Engineer: The target is a TACK group protein containing the guanine nucleotide exchange domain of translation elongation factor EF1B's beta/delta subunit.

Target sequence: MDMAKMGLIYKINPREPGKETIDSIIYKIKEIAEELGGEFLDYKIEPIAFGLYSVTILVSVDESDEVFPSKFESNISNLGEVSSIENVGMTRL

Starting nanobody: EVQLVESGGGLVQPGGSLRLSCVGSGRTVRDHVMGWYRQAPGQEPEFLARILKDGTTSYADSVKGRFTISRDLAKSTVYLQMDYLKPEDTAVYYCNAILLERYSDAWGQGTQVTVSS

Here is the predicted structure of the unmutated complex.
Amino acid sequence: MDMAKMGLIYKINPREPGKETIDSIIYKIKEIAEELGGEFLDYKIEPIAFGLYSVTILVSVDESDEVFPSKFESNISNLGEVSSIENVGMTRL
Amino acid sequence: EVQLVESGGGLVQPGGSLRLSCVGSGRTVRDHVMGWYRQAPGQEPEFLARILKDGTTSYADSVKGRFTISRDLAKSTVYLQMDYLKPEDTAVYYCNAILLERYSDAWGQGTQVTVSS
Repeated sequence: MDMAKMGLIYKINPREPGKETIDSIIYKIKEIAEELGGEFLDYKIEPIAFGLYSVTILVSVDESDEVFPSKFESNISNLGEVSSIENVGMTRL
Repeated sequence: EVQLVESGGGLVQPGGSLRLSCVGSGRTVRDHVMGWYRQAPGQEPEFLARILKDGTTSYADSVKGRFTISRDLAKSTVYLQMDYLKPEDTAVYYCNAILLERYSDAWGQGTQVTVSS
């Protein structure tokens, strides 16, 4: 049997409005996911208010990697452009 | 509403080939991560192949080299080409779309593949 992958779904709120902020966050998220041994699979952008958008992302990681969620969340929350990150779901991939 | 319809299953001899198709409603194939899974009786579903929105593909080790996922965006269709089939490939094959905007998956009803001498 191949190793199972876990899909982690995060909601990320940028600190500033604008497409450039979102693009920068997505670029950095892809890099951080790869560095930590995960894979960035997908994202969606949803408007919230006043030109701000929320970003939902999907990342894949080996089911056995128990430390990825905490490291990923810490690295993303430390980005100056990010107001918050929240794990909003999991799925088996 | 997302709808996925698989086709192309059937009975094939060991060593044979089949191509499965999955037609997705609207822009489903363009707008979502698509995948193929299979389930044999009494087993948990097994991931086989995935294609991302940017076209990147990945495969389970059990089928790497024998199965190929592809898509035709104009036809809103995802394919699974299966070569050199073995009796252990016998299963119901499902197309899947990850609906990130809904925190859920969409599944087709499945298509039976039977590999038997």

Analyst: However plausible they seem, the structures and binding effects here are computed, not measured.

Engineer: Numbering sequentially along each chain, what does R50A+D105L do to the nanobody?

Analyst: It ranks far lower than the start. R50 in CDR2 only grazes target L41 and L93, and D105 in CDR3 grazes target T91, yet the variant has no reliable predicted pose. Such light contacts don't explain so large a drop.

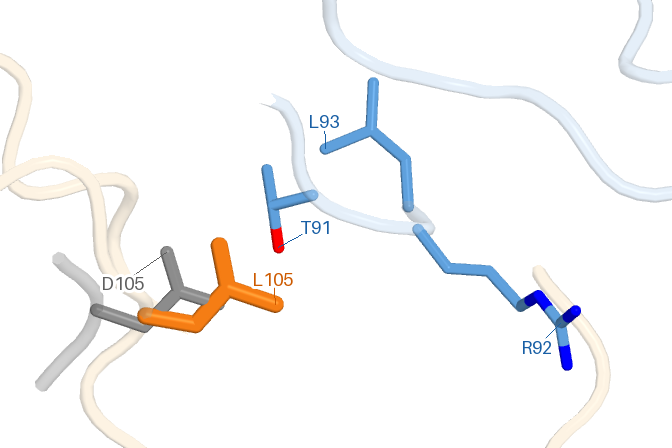
D105L is shown near target T91, R92 and L93, with the old side chain gray, the new one orange and target residues blue. In every panel, a dashed line is a polar contact in that particular model; the text goes by what most predictions agree on, which may be fewer bonds.

Engineer: What about I98V+L100V, both in CDR3?

Analyst: That is expected to reduce affinity sharply. Binder I98 rests on target L58, while L100 lies across target I9, D42 to K44 and T56 to L58. Each valine is a carbon shorter and may leave this strand surface poorly covered, though no dependable pose shows it.

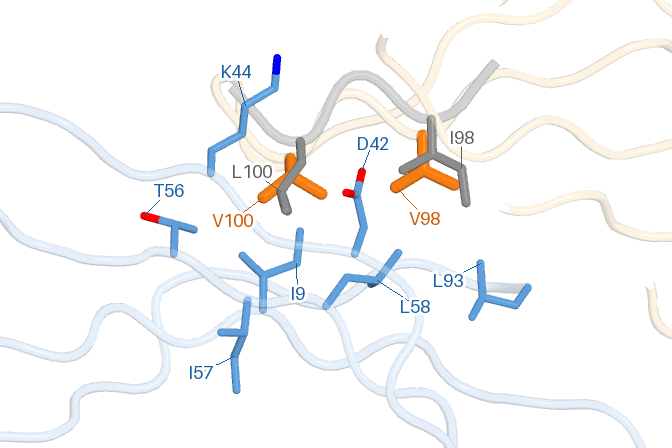
I98V+L100V appears with target I9, D42, K44, T56 and L58.

Engineer: How does L52K+K53W+L100Y compare?

Analyst: It falls well below the start, with no clear placement. In CDR2, L52 normally sits against target L41, and K53 forms a salt bridge with target D42 and a hydrogen bond to the target's Y43 backbone. Burying a charge at 52, losing one at 53 or crowding 100 could each be costly.

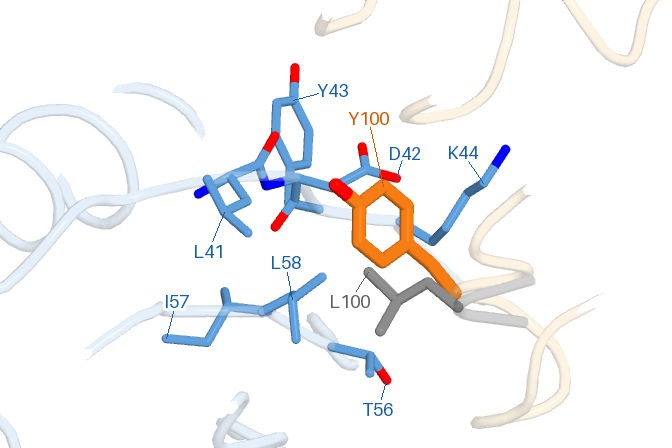
L100Y is shown near target D42, K44 and L58, with the variant laid onto the earlier design's pose.

Engineer: And tyrosines side by side, L100Y+E101Y?

Analyst: Predicted affinity drops steeply, and the pose is uncertain. Binder E101 only brushes target K44 and E46, so L100 has more packing to lose. A rigid ring with a polar tip may fit its site badly, but the pair doesn't isolate that swap.

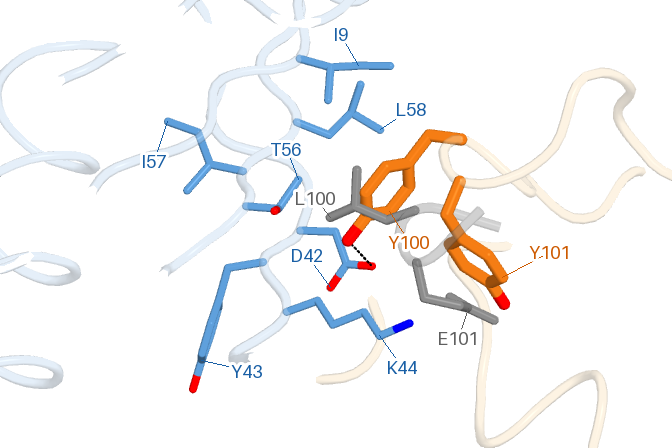
L100Y+E101Y is drawn with target I9, D42, K44 and L58.

Engineer: What happens with V33H+L100T+D105S?

Analyst: This variant ranks much lower and can't be placed with confidence. V33 in CDR1 originally leans on target D42, where histidine may be too bulky. Threonine offers less hydrophobic surface at 100, and serine shortens the side chain near target T91.

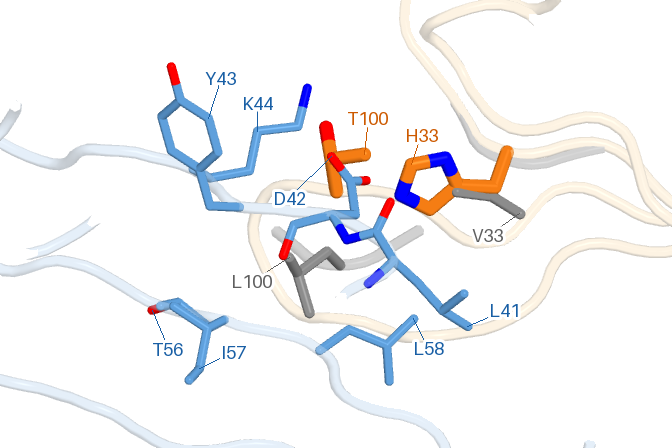
V33H+L100T appears near target L41, D42 and L58, with the variant overlaid on the earlier design's pose.

Engineer: Suppose only CDR2 changes, with L52Y+K53R.

Analyst: A large loss of affinity is expected, with no convincing pose. Arginine keeps the charge, but its broad, flat tip may not reproduce lysine's bonds to target D42 and the Y43 backbone. Tyrosine could also be too large against target L41.

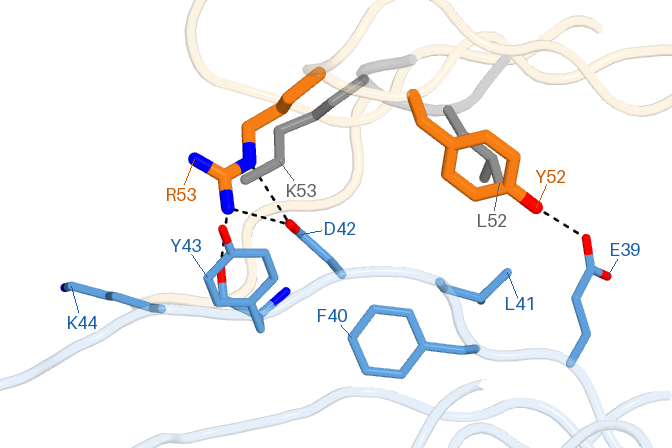
L52Y+K53R is shown beside target residues E39 to K44.

Engineer: Where does R50T+I98L land?

Analyst: Far below the start. Threonine removes the long side chain that skims target L41 and L93, and leucine moves the branch point of the residue touching target L58. Without a trustworthy pose, neither swap can be singled out.

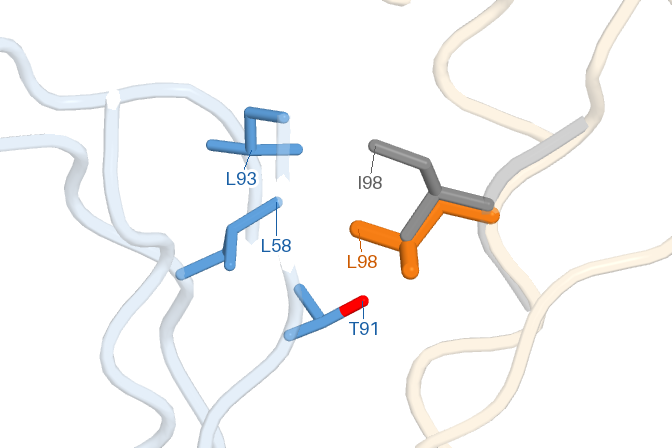
I98L is drawn with target L58, T91 and L93.

Engineer: What about D31N+H32R in CDR1?

Analyst: It ranks lower. Binder D31 has a backbone hydrogen bond with target K44, while H32 has no steady contact. In the variant the pose shifts, that bond disappears, and both new residues merely graze target D42. Making the loop more positive may be unfavorable beside the target's lysine.

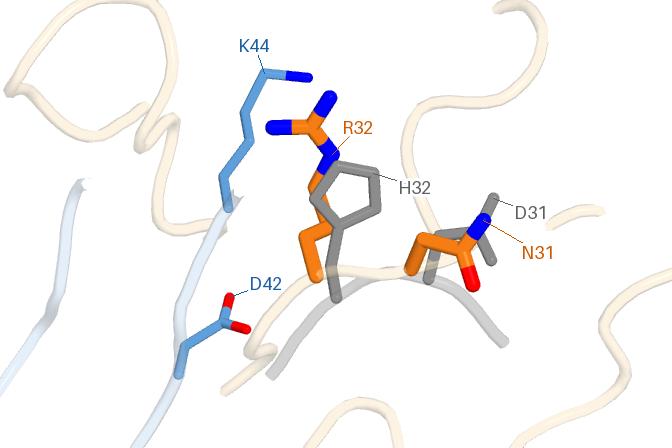
D31N+H32R appears with target D42 and K44.

Engineer: How does I98G+L100F fare?

Analyst: It is expected to reduce affinity greatly, and its placement is unresolved. Glycine removes the side chain that meets target L58 and loosens the backbone. Phenylalanine keeps 100 hydrophobic, but its extra bulk apparently can't compensate and may itself fit poorly.

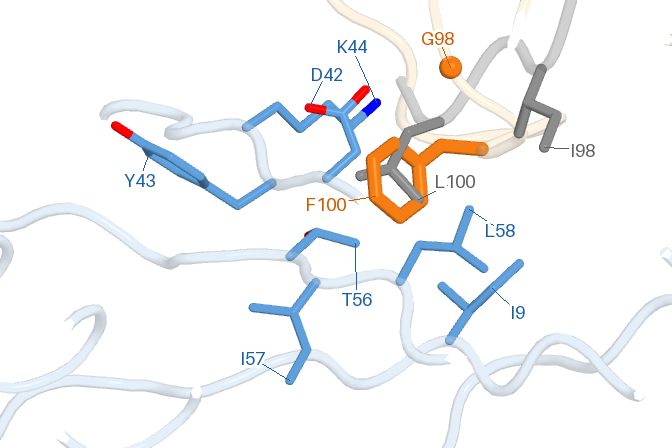
I98G+L100F is shown with target I9, D42, T56 and L58.

Engineer: And H32N+I98L+L100I?

Analyst: This ranks higher and becomes the running best, carrying all three swaps forward. N32 gains a hydrogen bond to target K44. L98 keeps target L58 and also reaches L93, while I100 gives up target I9 but still covers D42 to K44 and T56 to L58. An amide suits a lysine partner, and rearranged branching may improve packing without adding bulk, though the credit belongs to the set.

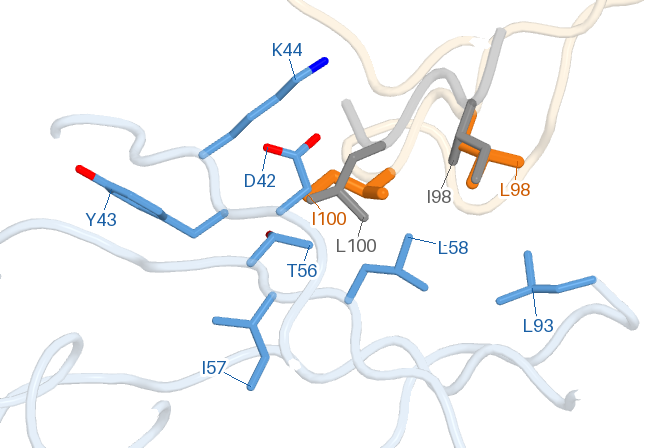
I98L+L100I is drawn with target D42, K44, T56, L58 and L93.

Engineer: From there, what does V33R+E101W+Y103V do?

Analyst: Predicted affinity falls heavily, with no reliable pose. In the running best, E101 forms a salt bridge with target K44, which tryptophan cannot keep. Arginine may crowd the contact between V33 and target D42, and valine replaces the CDR3 ring resting on target I9 and V88. Their separate effects are unknown.

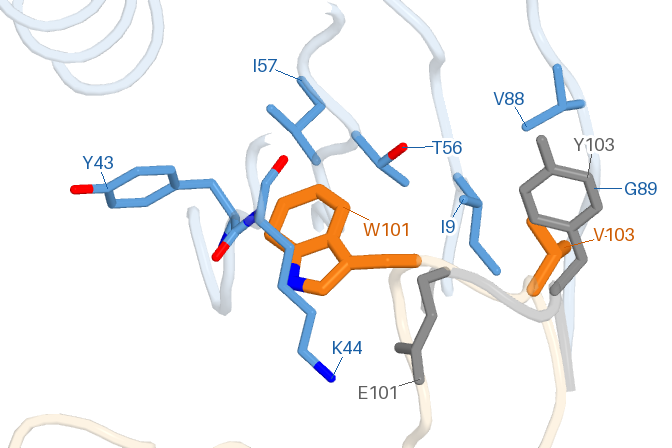
E101W+Y103V appears near target I9, K44 and V88, with the variant laid onto the earlier design's pose.

Engineer: How about N32D+K53L+I100L?

Analyst: It ranks far below the running best and has no settled pose. Leucine at 53 can form neither the salt bridge to target D42 nor the bond to the Y43 backbone. Aspartate at 32 might attract target K44 but could be repelled by D42. Since the start accommodates L100, I suspect the charge changes more.

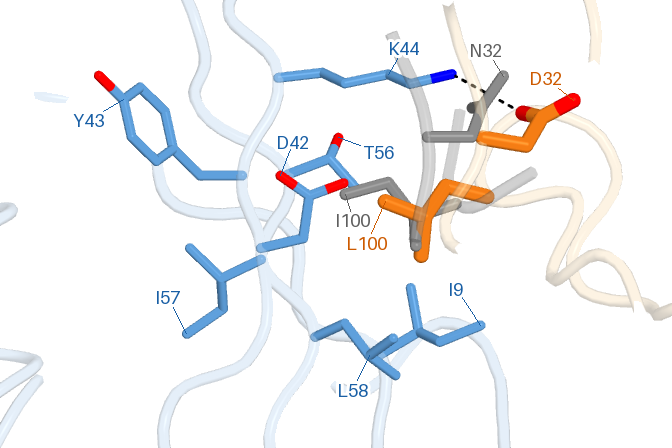
N32D+I100L is shown with target I9, D42, K44 and L58.

Engineer: What comes of N32Y+V33R?

Analyst: Much weaker binding is predicted, and the complex is uncertain. The swaps replace the amide bonded to target K44 and the small valine against target D42. Arginine looks like a natural partner for an aspartate, but this part of CDR1 may lack room for large residues.

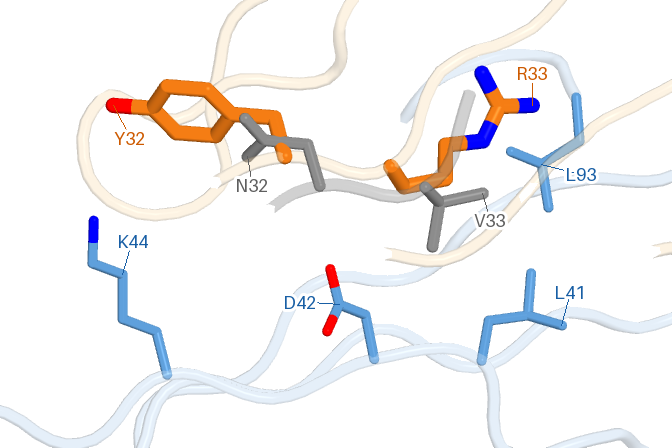
N32Y+V33R is drawn with target L41, D42, K44 and L93.

Engineer: And L98W+I100Y+Y103M in CDR3?

Analyst: That ranks much lower, without a credible pose. Large rings replace the aliphatic residues covering target L58 and its surroundings, while flexible methionine replaces the tyrosine on target I9 and V88. Every variant with a ring at 100 has fared badly, suggesting a shape limit, although each includes other swaps.

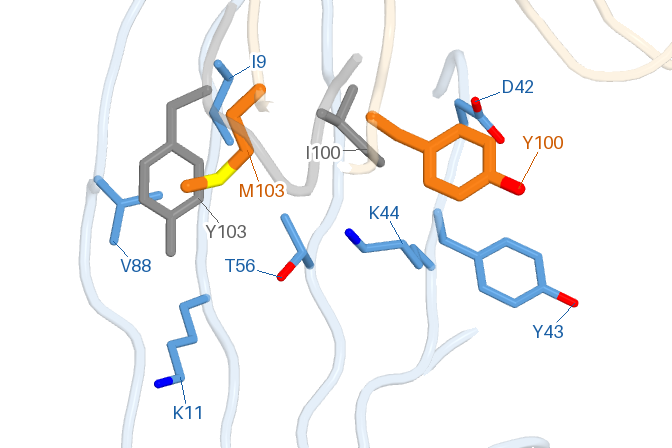
I100Y+Y103M appears with target I9, K11, D42, T56 and V88.

Engineer: What does V29I+D105Q give?

Analyst: It is expected to enhance affinity, and both swaps join the running best. Where D105 only grazes target T91, Q105 hydrogen bonds to it and to the target's R92 backbone, plausibly through its longer reach and donor amide. Position 29 in CDR1 has no steady contact either way, though an indirect effect is possible. Elsewhere, binder R50 settles against target L41, while the hydrogen bonds from binder N32 to target K44 and binder D61 to target D2 are lost.

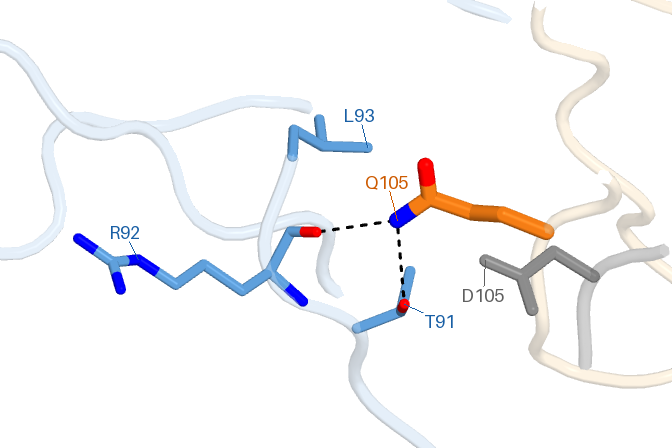
D105Q is shown with target T91, R92 and L93.

Engineer: How does L99I+Y103V compare with that?

Analyst: It ranks higher, so the running best takes both. V103 keeps tyrosine's contacts with target I9 and V88 and adds G89, perhaps because a compact side chain can sit close to that strand. Position 99 has no steady target contact before or after, and the bond from N32 to target K44 returns. In hindsight, Y103V seems a less likely cause of the drop with V33R+E101W+Y103V.

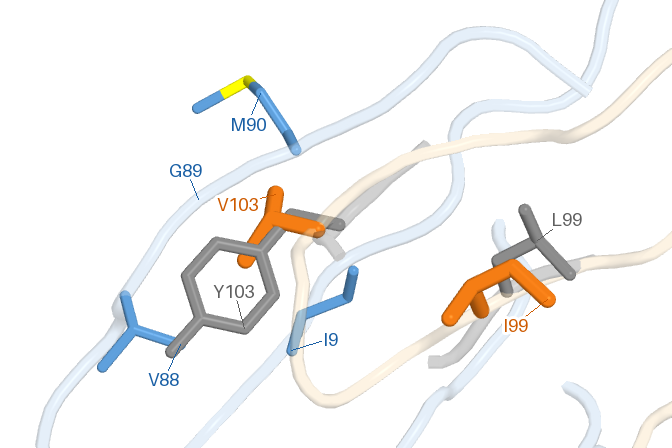
L99I+Y103V is drawn with target I9, V88, G89 and M90.

Engineer: What about N32D+K53R?

Analyst: Affinity is expected to fall sharply. D32 loses the hydrogen bond to target K44. R53 leaves target D42 and the Y43 backbone and lies against K44, a like charge, while I100 loses target I57. Positive charge alone seems insufficient at 53, though the added aspartate may share the blame.

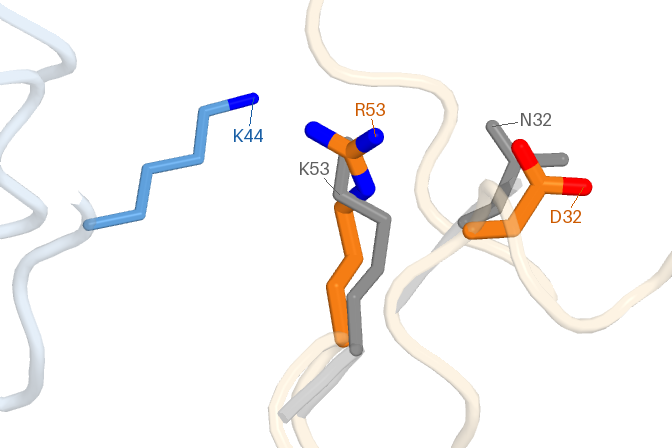
N32D+K53R appears beside target K44, with the old binder laid onto the new pose.

Engineer: And N32H+I100L+R102K?

Analyst: This variant ranks lower. L100 regains target I9 but loses K44 and I57. Target K44 also loses its hydrogen bonds with binder positions 31 and 32 and its salt bridge with E101. Neither residue at 102 makes steady contact, so the unravelling around that target lysine is the likelier explanation.

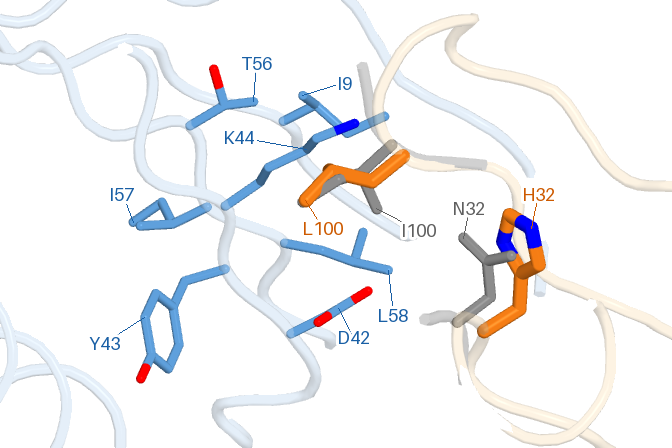
N32H+I100L is shown with target I9, D42, K44, I57 and L58.

Engineer: Which design is best overall?

Analyst: The one carrying V29I+H32N+I98L+L99I+L100I+Y103V+D105Q. It ranks far higher than the start and has a confidently predicted interface.

Final sequence: EVQLVESGGGLVQPGGSLRLSCVGSGRTIRDNVMGWYRQAPGQEPEFLARILKDGTTSYADSVKGRFTISRDLAKSTVYLQMDYLKPEDTAVYYCNALIIERVSQAWGQGTQVTVSS

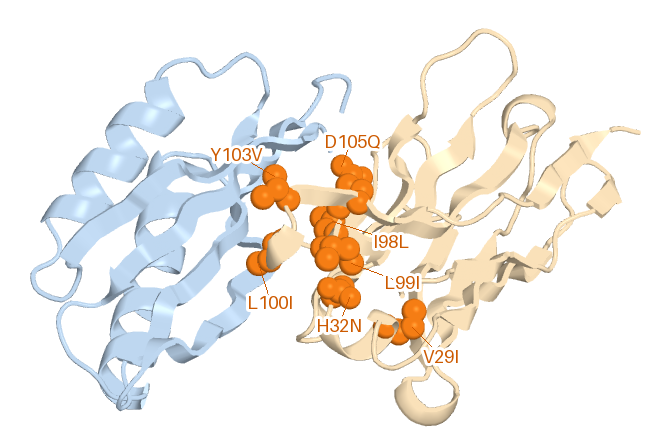
The whole final complex shows the target in pale blue and the binder in pale orange, with side chains that differ from the start as orange spheres.

Engineer: What does this target want from a binder?

Analyst: The predictions favor branched aliphatic side chains from CDR3 across the target's strands: leucine at 98 on target L58 and L93, isoleucine at 100 over target D42 to K44 and T56 to L58, and valine at 103 on target I9, V88 and G89. Binder V33, L52 and framework Y37 extend that packing to target D42, L41 and L93, respectively.

Around it, they favor polar groups with suitable reach. Lysine at 53 pairs with target D42 and the Y43 backbone. The binder's D31 backbone, N32 amide and E101 carboxylate hold target K44, glutamine at 105 bonds to target T91 and the R92 backbone, and framework D61 meets target M1.

They disfavor variants with rings or shorter side chains at 98 or 100, bulky residues at 33, aspartate at 32, or replacements for R50, L52, K53 or E101. Because swaps always come in combination here, each of these preferences is an inference.